The target is Polymerase nucleotidyl transferase domain-containing protein.

Target sequence: MGKTKTALDKEQVVRRTVERLREKIRVQEVILFGSRARGEGDEWSDLDLAVISPDFARMSHRRVMDLLVDVALAVDSSVEIRPYTPQDLKEARPTNFLGHIVAEGKVVYKDGRFRLAVRRSDRYEPAGR

Starting minibinder sequence: MTEREFYRRLKRAIRHLPKAQRTLIWLVVQEVARRTGSFVGNTPALRRELESLFPEQTEKIMRSV

Modelled complex:
Amino acid sequence: MGKTKTALDKEQVVRRTVERLREKIRVQEVILFGSRARGEGDEWSDLDLAVISPDFARMSHRRVMDLLVDVALAVDSSVEIRPYTPQDLKEARPTNFLGHIVAEGKVVYKDGRFRLAVRRSDRYEPAGR
Amino acid sequence: MTEREFYRRLKRAIRHLPKAQRTLIWLVVQEVARRTGSFVGNTPALRRELESLFPEQTEKIMRSV
Repeated sequence: MGKTKTALDKEQVVRRTVERLREKIRVQEVILFGSRARGEGDEWSDLDLAVISPDFARMSHRRVMDLLVDVALAVDSSVEIRPYTPQDLKEARPTNFLGHIVAEGKVVYKDGRFRLAVRRSDRYEPAGR
Repeated sequence: MTEREFYRRLKRAIRHLPKAQRTLIWLVVQEVARRTGSFVGNTPALRRELESLFPEQTEKIMRSV
């Protein structure tokens, strides 16, 4: 009964999360990380999403919390959203947590486009042959 | 302790809390990290911010990280 929930729900959960966020803020990039990004998670595992938005820089913690909780509850309670700004991304280093997310995570949304396939650390895909 | 290990411990320490509380704790940790310009560990700055918003959970969280 819940089997289709695991596979399709992950892609749908990501899409619905971004769509709900975009109703309120600009979403620049979303990175899936944690066990789900490594293919090691199951339906019990959190869906860890780093969301990069310039709008977080001008929002109080309470406004951000309200937004992120409302989005997660509207989409799926397993969603755990980590809010970051473009400046945070610019300052990411291998030694900080966002740097680990960038290095090991999978970009699932960027610049208006969903990318729901596995992505290597290459910043752009080679031309197809 | 590395920042990666701190965040792993933090996630474990708060997983039993309601989502709103987990989300706000995460925001607090990120804000403290921005203000100090470096990794936030078990520091007085983190404790102070958490005590302001989560007085009943702070000691347990700080002991875990």

All structures and outcomes here are computed predictions, and none has been tested by experiment.

## Design 1

Q: The binder takes glutamine in place of Glu31, which rests against target His61. Is it predicted to gain or lose affinity?

A: Neither; predicted affinity is about the same, and the starting design remains the parent sequence. Gln31 keeps the contact and adds a hydrogen bond to His61, with no evident benefit.

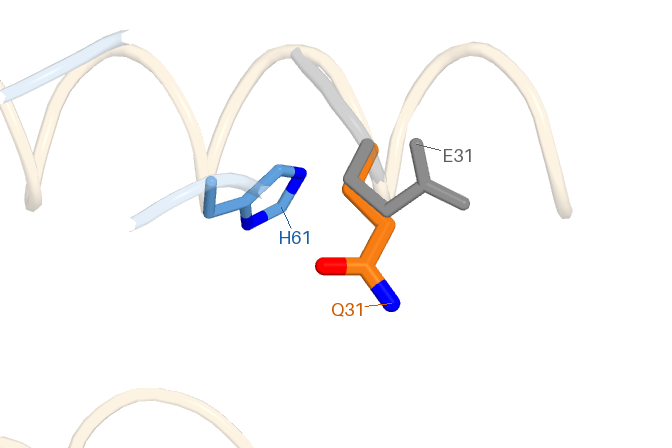
Glutamine in place of binder Glu31 beside target His61, with the old side chain gray, the new one orange and target residues blue. Dashes in these pictures mark polar contacts in a single prediction; some don't hold up in repeat predictions, and the text doesn't count them.

## Design 2

Q: The binder takes leucine in place of Tyr7, alanine in place of Lys11 and glutamate in place of Gln30. Tyr7 touches target Phe97, Lys11 forms salt bridges with target Asp46 and Asp48, and Gln30 meets target Tyr84 and hydrogen-bonds to the Pro83 backbone. Would this be expected to mature affinity?

A: No, predicted affinity erodes sharply. No reliable binding arrangement emerges; losing the salt bridges may contribute, but the substitutions cannot be judged separately.

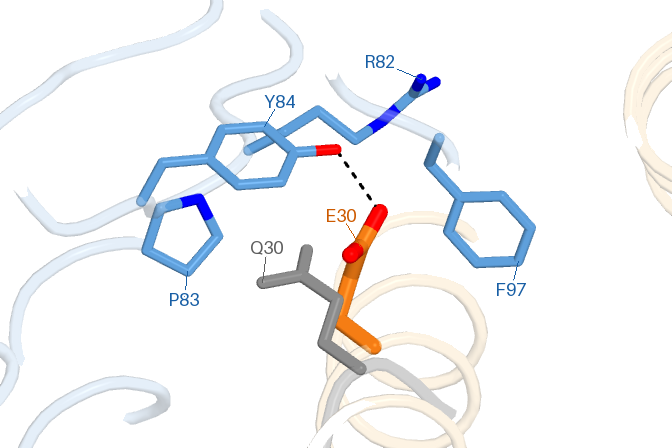
Glutamate in place of binder Gln30, with target Arg82, Pro83, Tyr84 and Phe97.

## Design 3

Q: Binder Arg4, early in the first helix, lies against target His100 and pairs with target Glu104. Will the modelled binding be less tight with proline in place of Arg4?

A: No, it is predicted to be tighter, and this becomes the parent sequence. Pro4 gives up the salt bridge but contacts target Asn96, Phe97 and His100. Proline is often tolerated in a helix's first turn, and its compact ring may suit this partly aromatic patch.

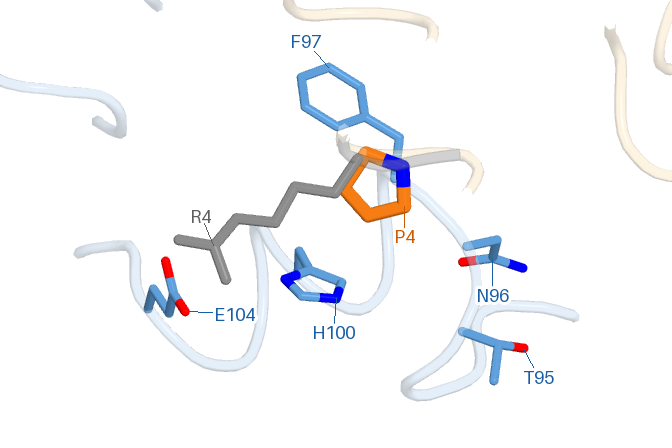
Proline in place of binder Arg4, with target Thr95, Asn96, Phe97, His100 and Glu104.

## Design 4

Q: The binder takes glutamine in place of Glu3, methionine in place of Leu24 and serine in place of Glu31. Glu3 touches target Asn96 and Phe97, hydrogen-bonding to the latter's backbone; Leu24 meets target His61 and Met65; Glu31 also meets His61. Is this predicted to be the better binder?

A: Yes, predicted far better, and all three substitutions join the parent sequence. Gln3 and Met24 keep the same neighbours, though the backbone bond goes, and Ser31 only grazes His61. The contacts do not explain the gain, but shedding negative charge may help against a site rich in acidic residues.

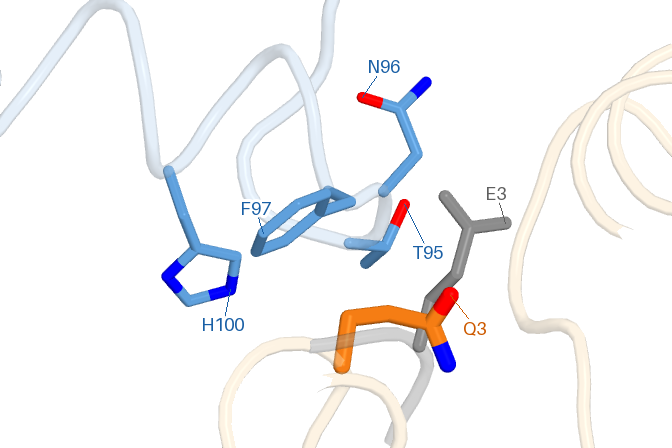
Glutamine in place of binder Glu3, with target Thr95, Asn96, Phe97 and His100.

## Design 5

Q: Binder Gln3 lies against target Asn96 and Phe97. With glutamate back in place of Gln3, does predicted affinity rise or fall?

A: Predicted affinity falls, although Glu3 regains the hydrogen bond to the Phe97 backbone. This reversal isolates a benefit of glutamine, perhaps because a neutral amide is easier to shield from water than a carboxylate.

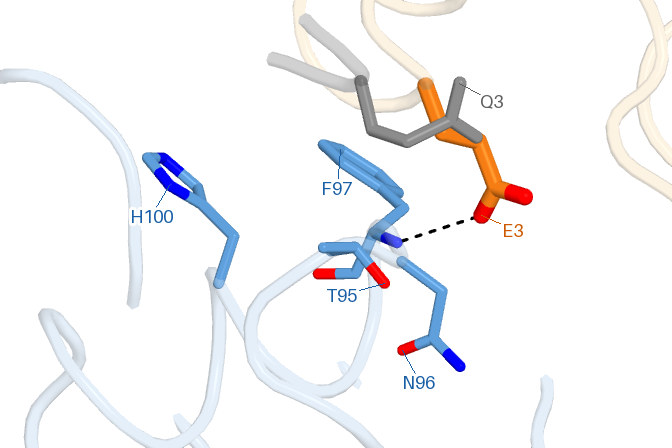
Glutamate in place of binder Gln3, with target Thr95, Asn96, Phe97 and His100.

## Design 6

Q: The binder takes tyrosine in place of Arg15, leucine in place of Ala20 and glutamate in place of Trp26. Arg15 has no lasting target contact, Ala20 brushes target Met65 and Val69, and Trp26 leans on target Arg82. Should we expect the target to be held less tightly?

A: Yes, far less tightly in the prediction, and the binder cannot be placed with confidence. Losing the broad tryptophan ring against Arg82 is one possible cause, untested alone.

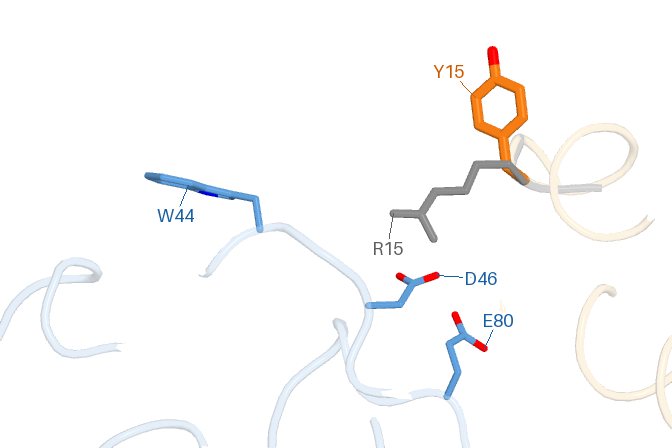
Tyrosine in place of binder Arg15, overlaid on the earlier design's pose, with target Trp44, Asp46 and Glu80.

## Design 7

Q: The binder's second helix takes tyrosine in place of Arg22, asparagine in place of Thr23 and glutamate in place of Gln30. Arg22 pairs with target Glu80, Thr23 sits against target Met65, Leu68 and Val69, and Gln30 hydrogen-bonds to the target's Pro83 backbone. Is this variant predicted to bind better?

A: No, predicted far worse, with no dependable docking. Plausible costs include a lost salt bridge, a more polar group on a hydrophobic patch, and a carboxylate unable to donate a hydrogen bond.

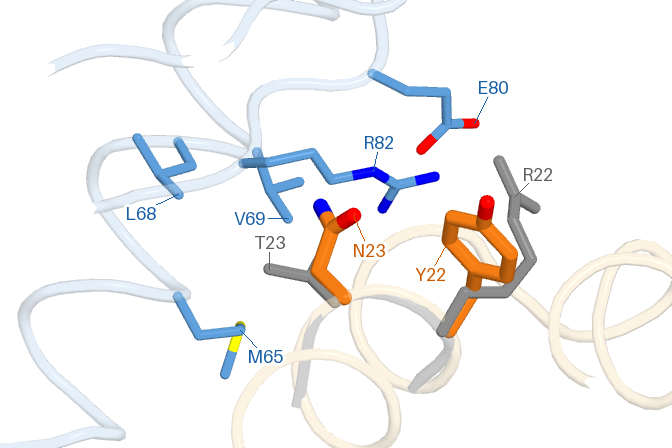
Asparagine in place of binder Thr23 and tyrosine in place of Arg22, overlaid on the earlier design's pose, with target Met65, Leu68, Val69, Glu80 and Arg82.

## Design 8

Q: Binder Tyr7, in the first helix, touches target Phe97. Does the variant with arginine in place of Tyr7 gain or lose computed affinity?

A: It loses a great deal of computed affinity. Arg7 contacts target Phe33 instead, and both it and binder Arg8 lie near target Arg38. Trading an aromatic contact for repulsion between positive charges probably explains the loss.

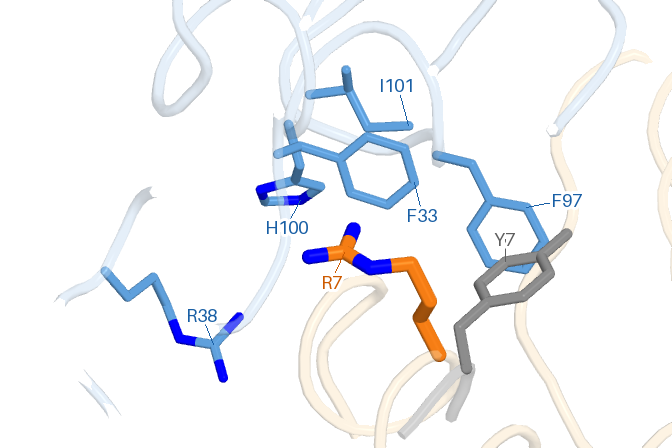
Arginine in place of binder Tyr7, with target Phe33, Arg38, Phe97, His100 and Ile101.

## Design 9

Q: The binder takes tyrosine in place of Arg22, lysine in place of Met24 and histidine in place of Leu27. Arg22 pairs with target Glu80, while Met24 and Leu27 cover target His61 and Met65, with Leu27 also reaching target Val64 and Pro83. Is this predicted to be an affinity-maturing change?

A: No, it severely erodes predicted affinity and leaves the binder's placement uncertain. Polar side chains probably suit this largely hydrophobic patch poorly, though the missing salt bridge may also matter.

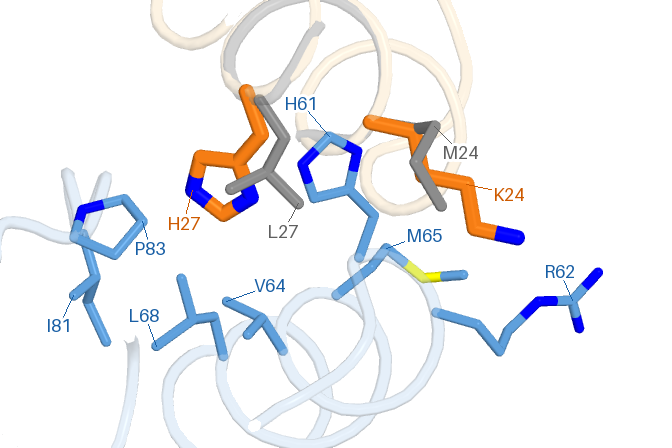
Histidine in place of binder Leu27 and lysine in place of Met24, overlaid on the earlier design's pose, with target His61, Arg62, Val64, Met65, Leu68, Ile81 and Pro83.

## Design 10

Q: The binder takes lysine in place of Pro4, glutamate in place of Tyr7 and arginine in place of Lys11. Pro4 touches target His100, Tyr7 touches target Phe97, and Lys11 pairs with target Asp46 and Asp48. Will modelled binding loosen?

A: Yes, modelled binding is much looser. Yet Lys4 gains a salt bridge to target Glu104, Glu7 gains one to target Arg82, and Arg11 keeps the aspartate partners. The added charge pairs may fail to make up for the lost aromatic ring.

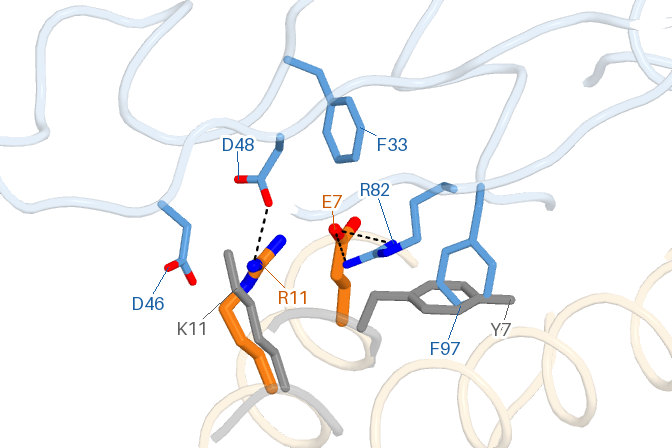
Arginine in place of binder Lys11 and glutamate in place of Tyr7, with target Phe33, Asp46, Asp48, Arg82 and Phe97.

## Design 11

Q: The binder takes glutamate in place of Arg15, isoleucine in place of Ala20 and tyrosine in place of Phe39. Arg15 has no regular target partner, Ala20 skims target Met65 and Val69, and loop residue Phe39 grazes target Thr95. Is a better binder predicted?

A: No, a far worse one is predicted, without a trustworthy bound structure. The slight contacts of the original residues do not explain so large a loss.

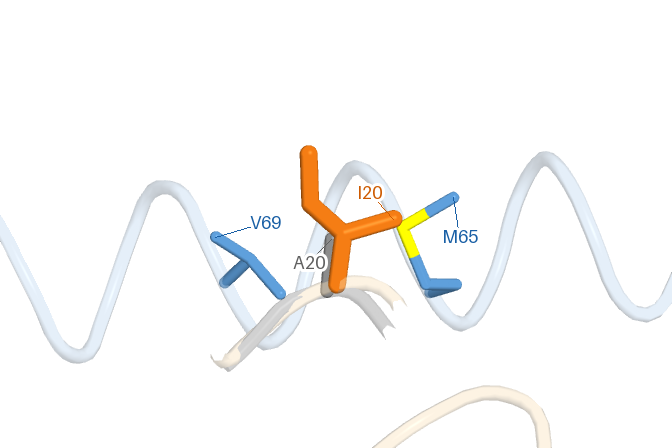
Isoleucine in place of binder Ala20, overlaid on the earlier design's pose, with target Met65 and Val69.

## Design 12

Q: Binder Gln30 hydrogen-bonds to the backbone of target Pro83. Is affinity predicted to be gained or lost with phenylalanine in place of Gln30?

A: Much predicted affinity is lost. Phe30 rests against target Tyr84 but cannot make that bond, and binder Lys19 loses contact with target Leu73. Position 30 seems to need a hydrogen-bond donor, which the glutamate in designs 2 and 7 also lacks.

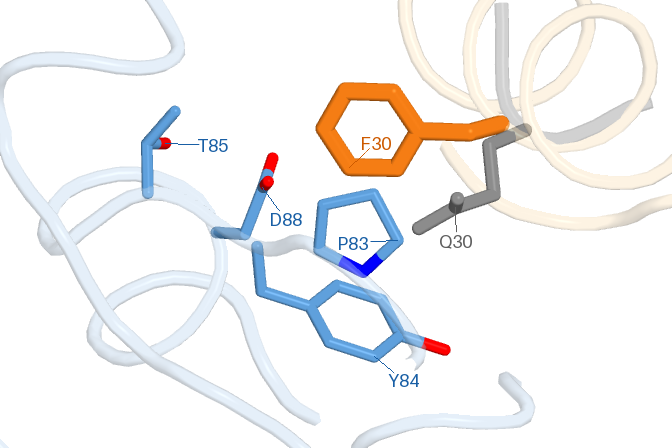
Phenylalanine in place of binder Gln30, with target Pro83, Tyr84, Thr85 and Asp88.

## Design 13

Q: The binder takes valine in place of Tyr7, glutamate in place of Met24 and glycine in place of Ser31. Tyr7 meets target Phe97, Met24 covers target His61 and Met65, and Ser31 just reaches His61. Would you expect affinity to mature?

A: No, computed affinity drops steeply. Val7 still touches Phe97, but Glu24 keeps only Met65, and Gly31 makes no consistent contact. A smaller side chain at position 7, a charge against methionine and a helix-loosening glycine could each contribute.

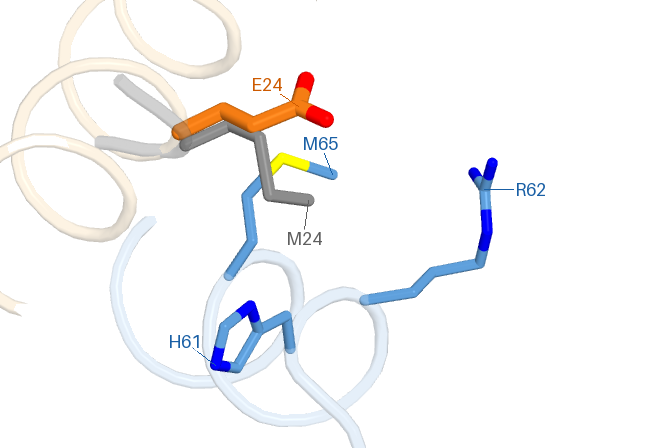
Glutamate in place of binder Met24, with target His61, Arg62 and Met65.

## Design 14

Q: The binder takes lysine in place of Ala20, proline in place of Phe39 and valine in place of Leu46. Ala20 lightly touches target Met65 and Val69, Phe39 brushes target Thr95, and Leu46, in the third helix, has no stable target contact. Is the target predicted to be bound less tightly?

A: No, more tightly in the prediction, and all three substitutions enter the parent sequence. Lys20 lies along Met65 and Val69 and forms a salt bridge with target Asp66, while Pro39 and Val46 add no contacts. Binder Tyr7 also gains contact with target Phe33 and a hydrogen bond to target Asp48. Lysine's hydrocarbon stem and charged tip plausibly suit a hydrophobic patch with an acidic rim, though its effect is not isolated.

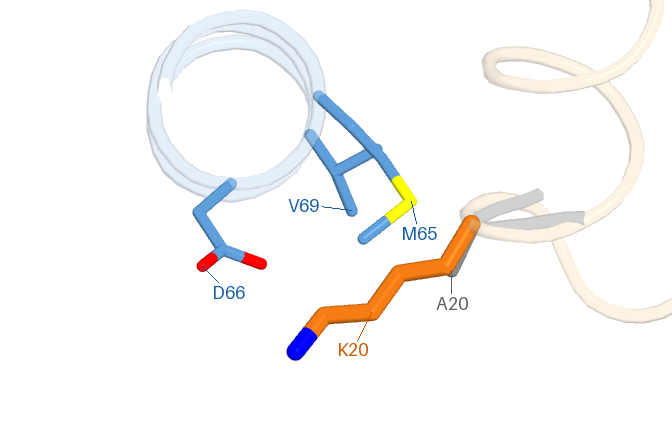
Lysine in place of binder Ala20, with target Met65, Asp66 and Val69.

## Design 15

Q: Binder Arg34, late in the second helix, forms a salt bridge with target Asp88. Is the variant with lysine in place of Arg34 predicted to be the better binder?

A: No, predicted comparable, so the parent sequence keeps arginine. Lys34 preserves the salt bridge, suggesting that either positive side chain serves.

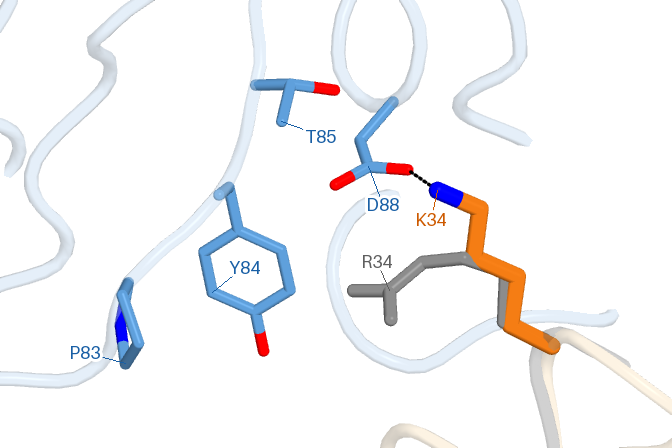
Lysine in place of binder Arg34, with target Pro83, Tyr84, Thr85 and Asp88.

## Design 16

Q: The binder takes phenylalanine in place of Tyr7, leucine in place of Arg34 and threonine in place of Ser38. Tyr7 now touches target Phe33 and Phe97 and hydrogen-bonds to target Asp48 and Arg82; Arg34 pairs with target Asp88; Ser38 grazes target Thr95. Does the variant gain or lose modelled affinity?

A: It loses modelled affinity heavily. Phe7 keeps only Phe97, Leu34 touches Asp88 without a salt bridge, and Thr38 has no lasting contact. Binder Lys20 also loses its bridge to target Asp66. The lost polar interactions probably matter, but the tyrosine hydroxyl's share is unknown.

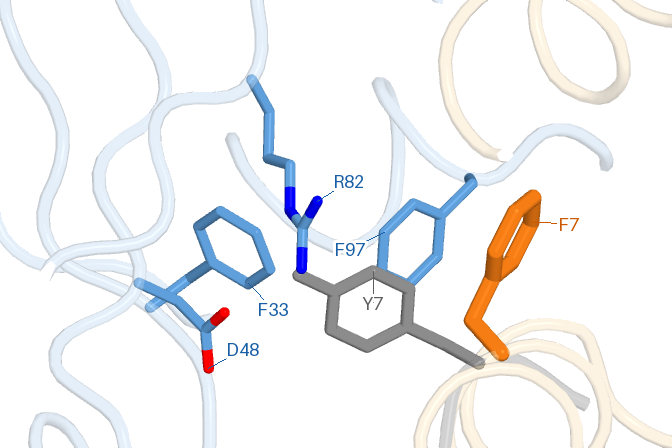
Phenylalanine in place of binder Tyr7, with target Phe33, Asp48, Arg82 and Phe97.

## Design 17

Q: The binder takes leucine in place of Gln3, isoleucine in place of Pro4 and histidine in place of Arg34. Gln3 hydrogen-bonds to target His100 and the backbone of target Thr95 and Phe97, Pro4 touches His100, and Arg34 pairs with target Asp88. Would the prediction count this as affinity maturation?

A: No, predicted affinity erodes. Leu3 contacts target Asn96 and Phe97 without hydrogen bonds, Ile4 meets Phe97 and His100, and His34 only skims target Asp88 and Glu91. Hydrophobic contact apparently does not replace the polar bonds.

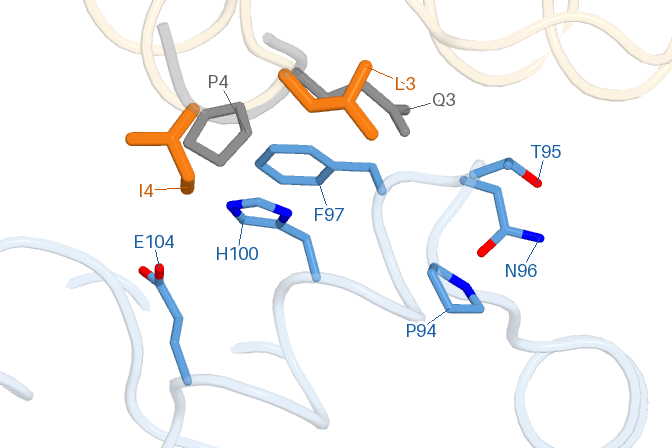
Leucine in place of binder Gln3 and isoleucine in place of Pro4, with target Pro94, Thr95, Asn96, Phe97, His100 and Glu104.

## Design 18

Q: Binder Val40, in a loop, rests against target Phe97. Is weaker binding expected with phenylalanine in place of Val40?

A: Yes, predicted binding is weaker. Phe40 still touches Phe97, so the contacts offer no clear explanation; the larger ring may fit the loop less well.

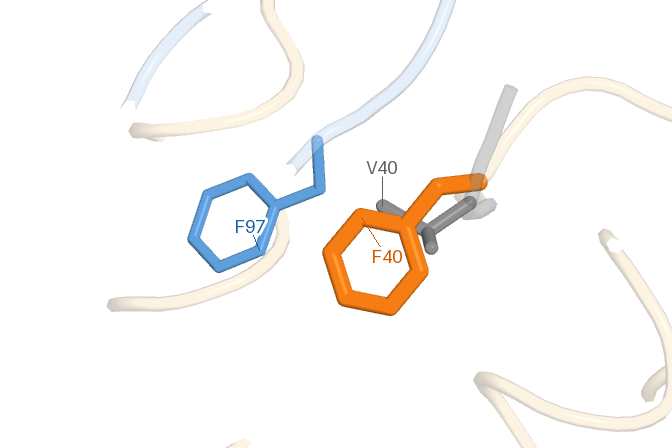
Phenylalanine in place of binder Val40, with target Phe97.

## Design 19

Q: The binder takes glutamate in place of Gln3, alanine in place of Pro4 and alanine in place of Lys20. Gln3 hydrogen-bonds to target Thr95, Phe97 and His100, Pro4 touches His100, and Lys20 spans target Met65, Val69 and Asp66. Is this predicted to be the better binder?

A: No, predicted far worse. Glu3 hydrogen-bonds only to the Phe97 backbone, Ala4 still meets His100, and Ala20 keeps only Met65. Binder Tyr7 also loses target Phe33 and Asp48. Design 5 suggests that glutamate accounts for part of the loss, and the missing salt bridge to Asp66 may add to it.

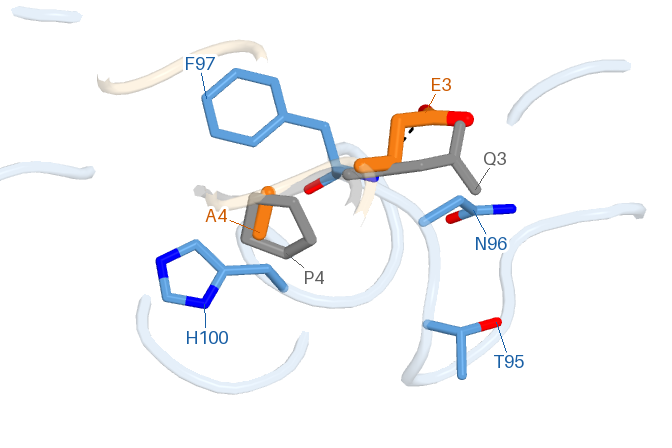
Glutamate in place of binder Gln3 and alanine in place of Pro4, with the old binder overlaid on the new pose beside target Thr95, Asn96, Phe97 and His100.

## What the target wants

Design 14 is the best overall, with a confidently modelled interface and far better predicted binding than the start. It carries Gln3, Pro4, Lys20, Met24, Ser31, Pro39 and Val46.

Final sequence: MTQPEFYRRLKRAIRHLPKKQRTMIWLVVQSVARRTGSPVGNTPAVRRELESLFPEQTEKIMRSV

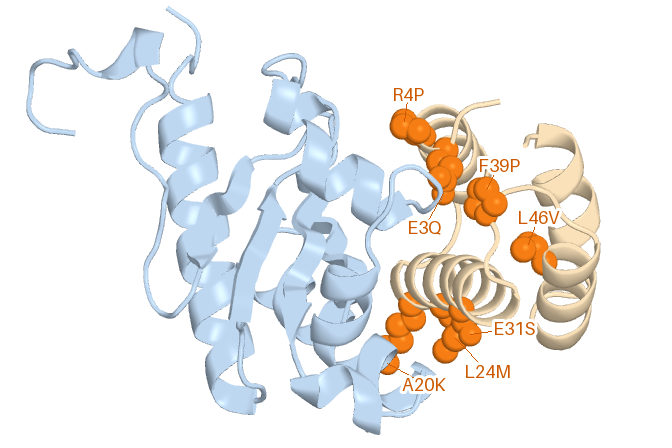
The whole final complex, with the target pale blue, the binder pale orange and side chains that differ from the start as orange spheres.

In the binder's first helix, the predictions favor a neutral amide at position 3 and proline at 4, facing the target's Thr95 to His100 stretch. They favor tyrosine at 7, whose ring meets target Phe33 and Phe97 and whose hydroxyl can bond to target Asp48 and Arg82. In the loop, valine suits position 40 better than phenylalanine.

Along the second helix, the favored design sets Thr23, Met24 and Leu27 against the hydrophobic patch around target Met65, Trp26 against target Arg82, and a hydrogen-bonding Gln30 beside target Pro83 and Tyr84. Positive binder residues meet the surrounding target acids: Lys11 with Asp46 and Asp48, Lys19 and Arg22 with Glu80, Lys20 with Asp66, and arginine or lysine at 34 with Asp88. Several of these preferences rest only on modelled contacts or grouped substitutions.

The predictions argue most directly against glutamate at binder position 3, arginine at 7 and phenylalanine at 30 or 40. Less directly, they discourage charges at 24 and giving up aromatic contacts or hydrogen bonds, even in return for new salt bridges.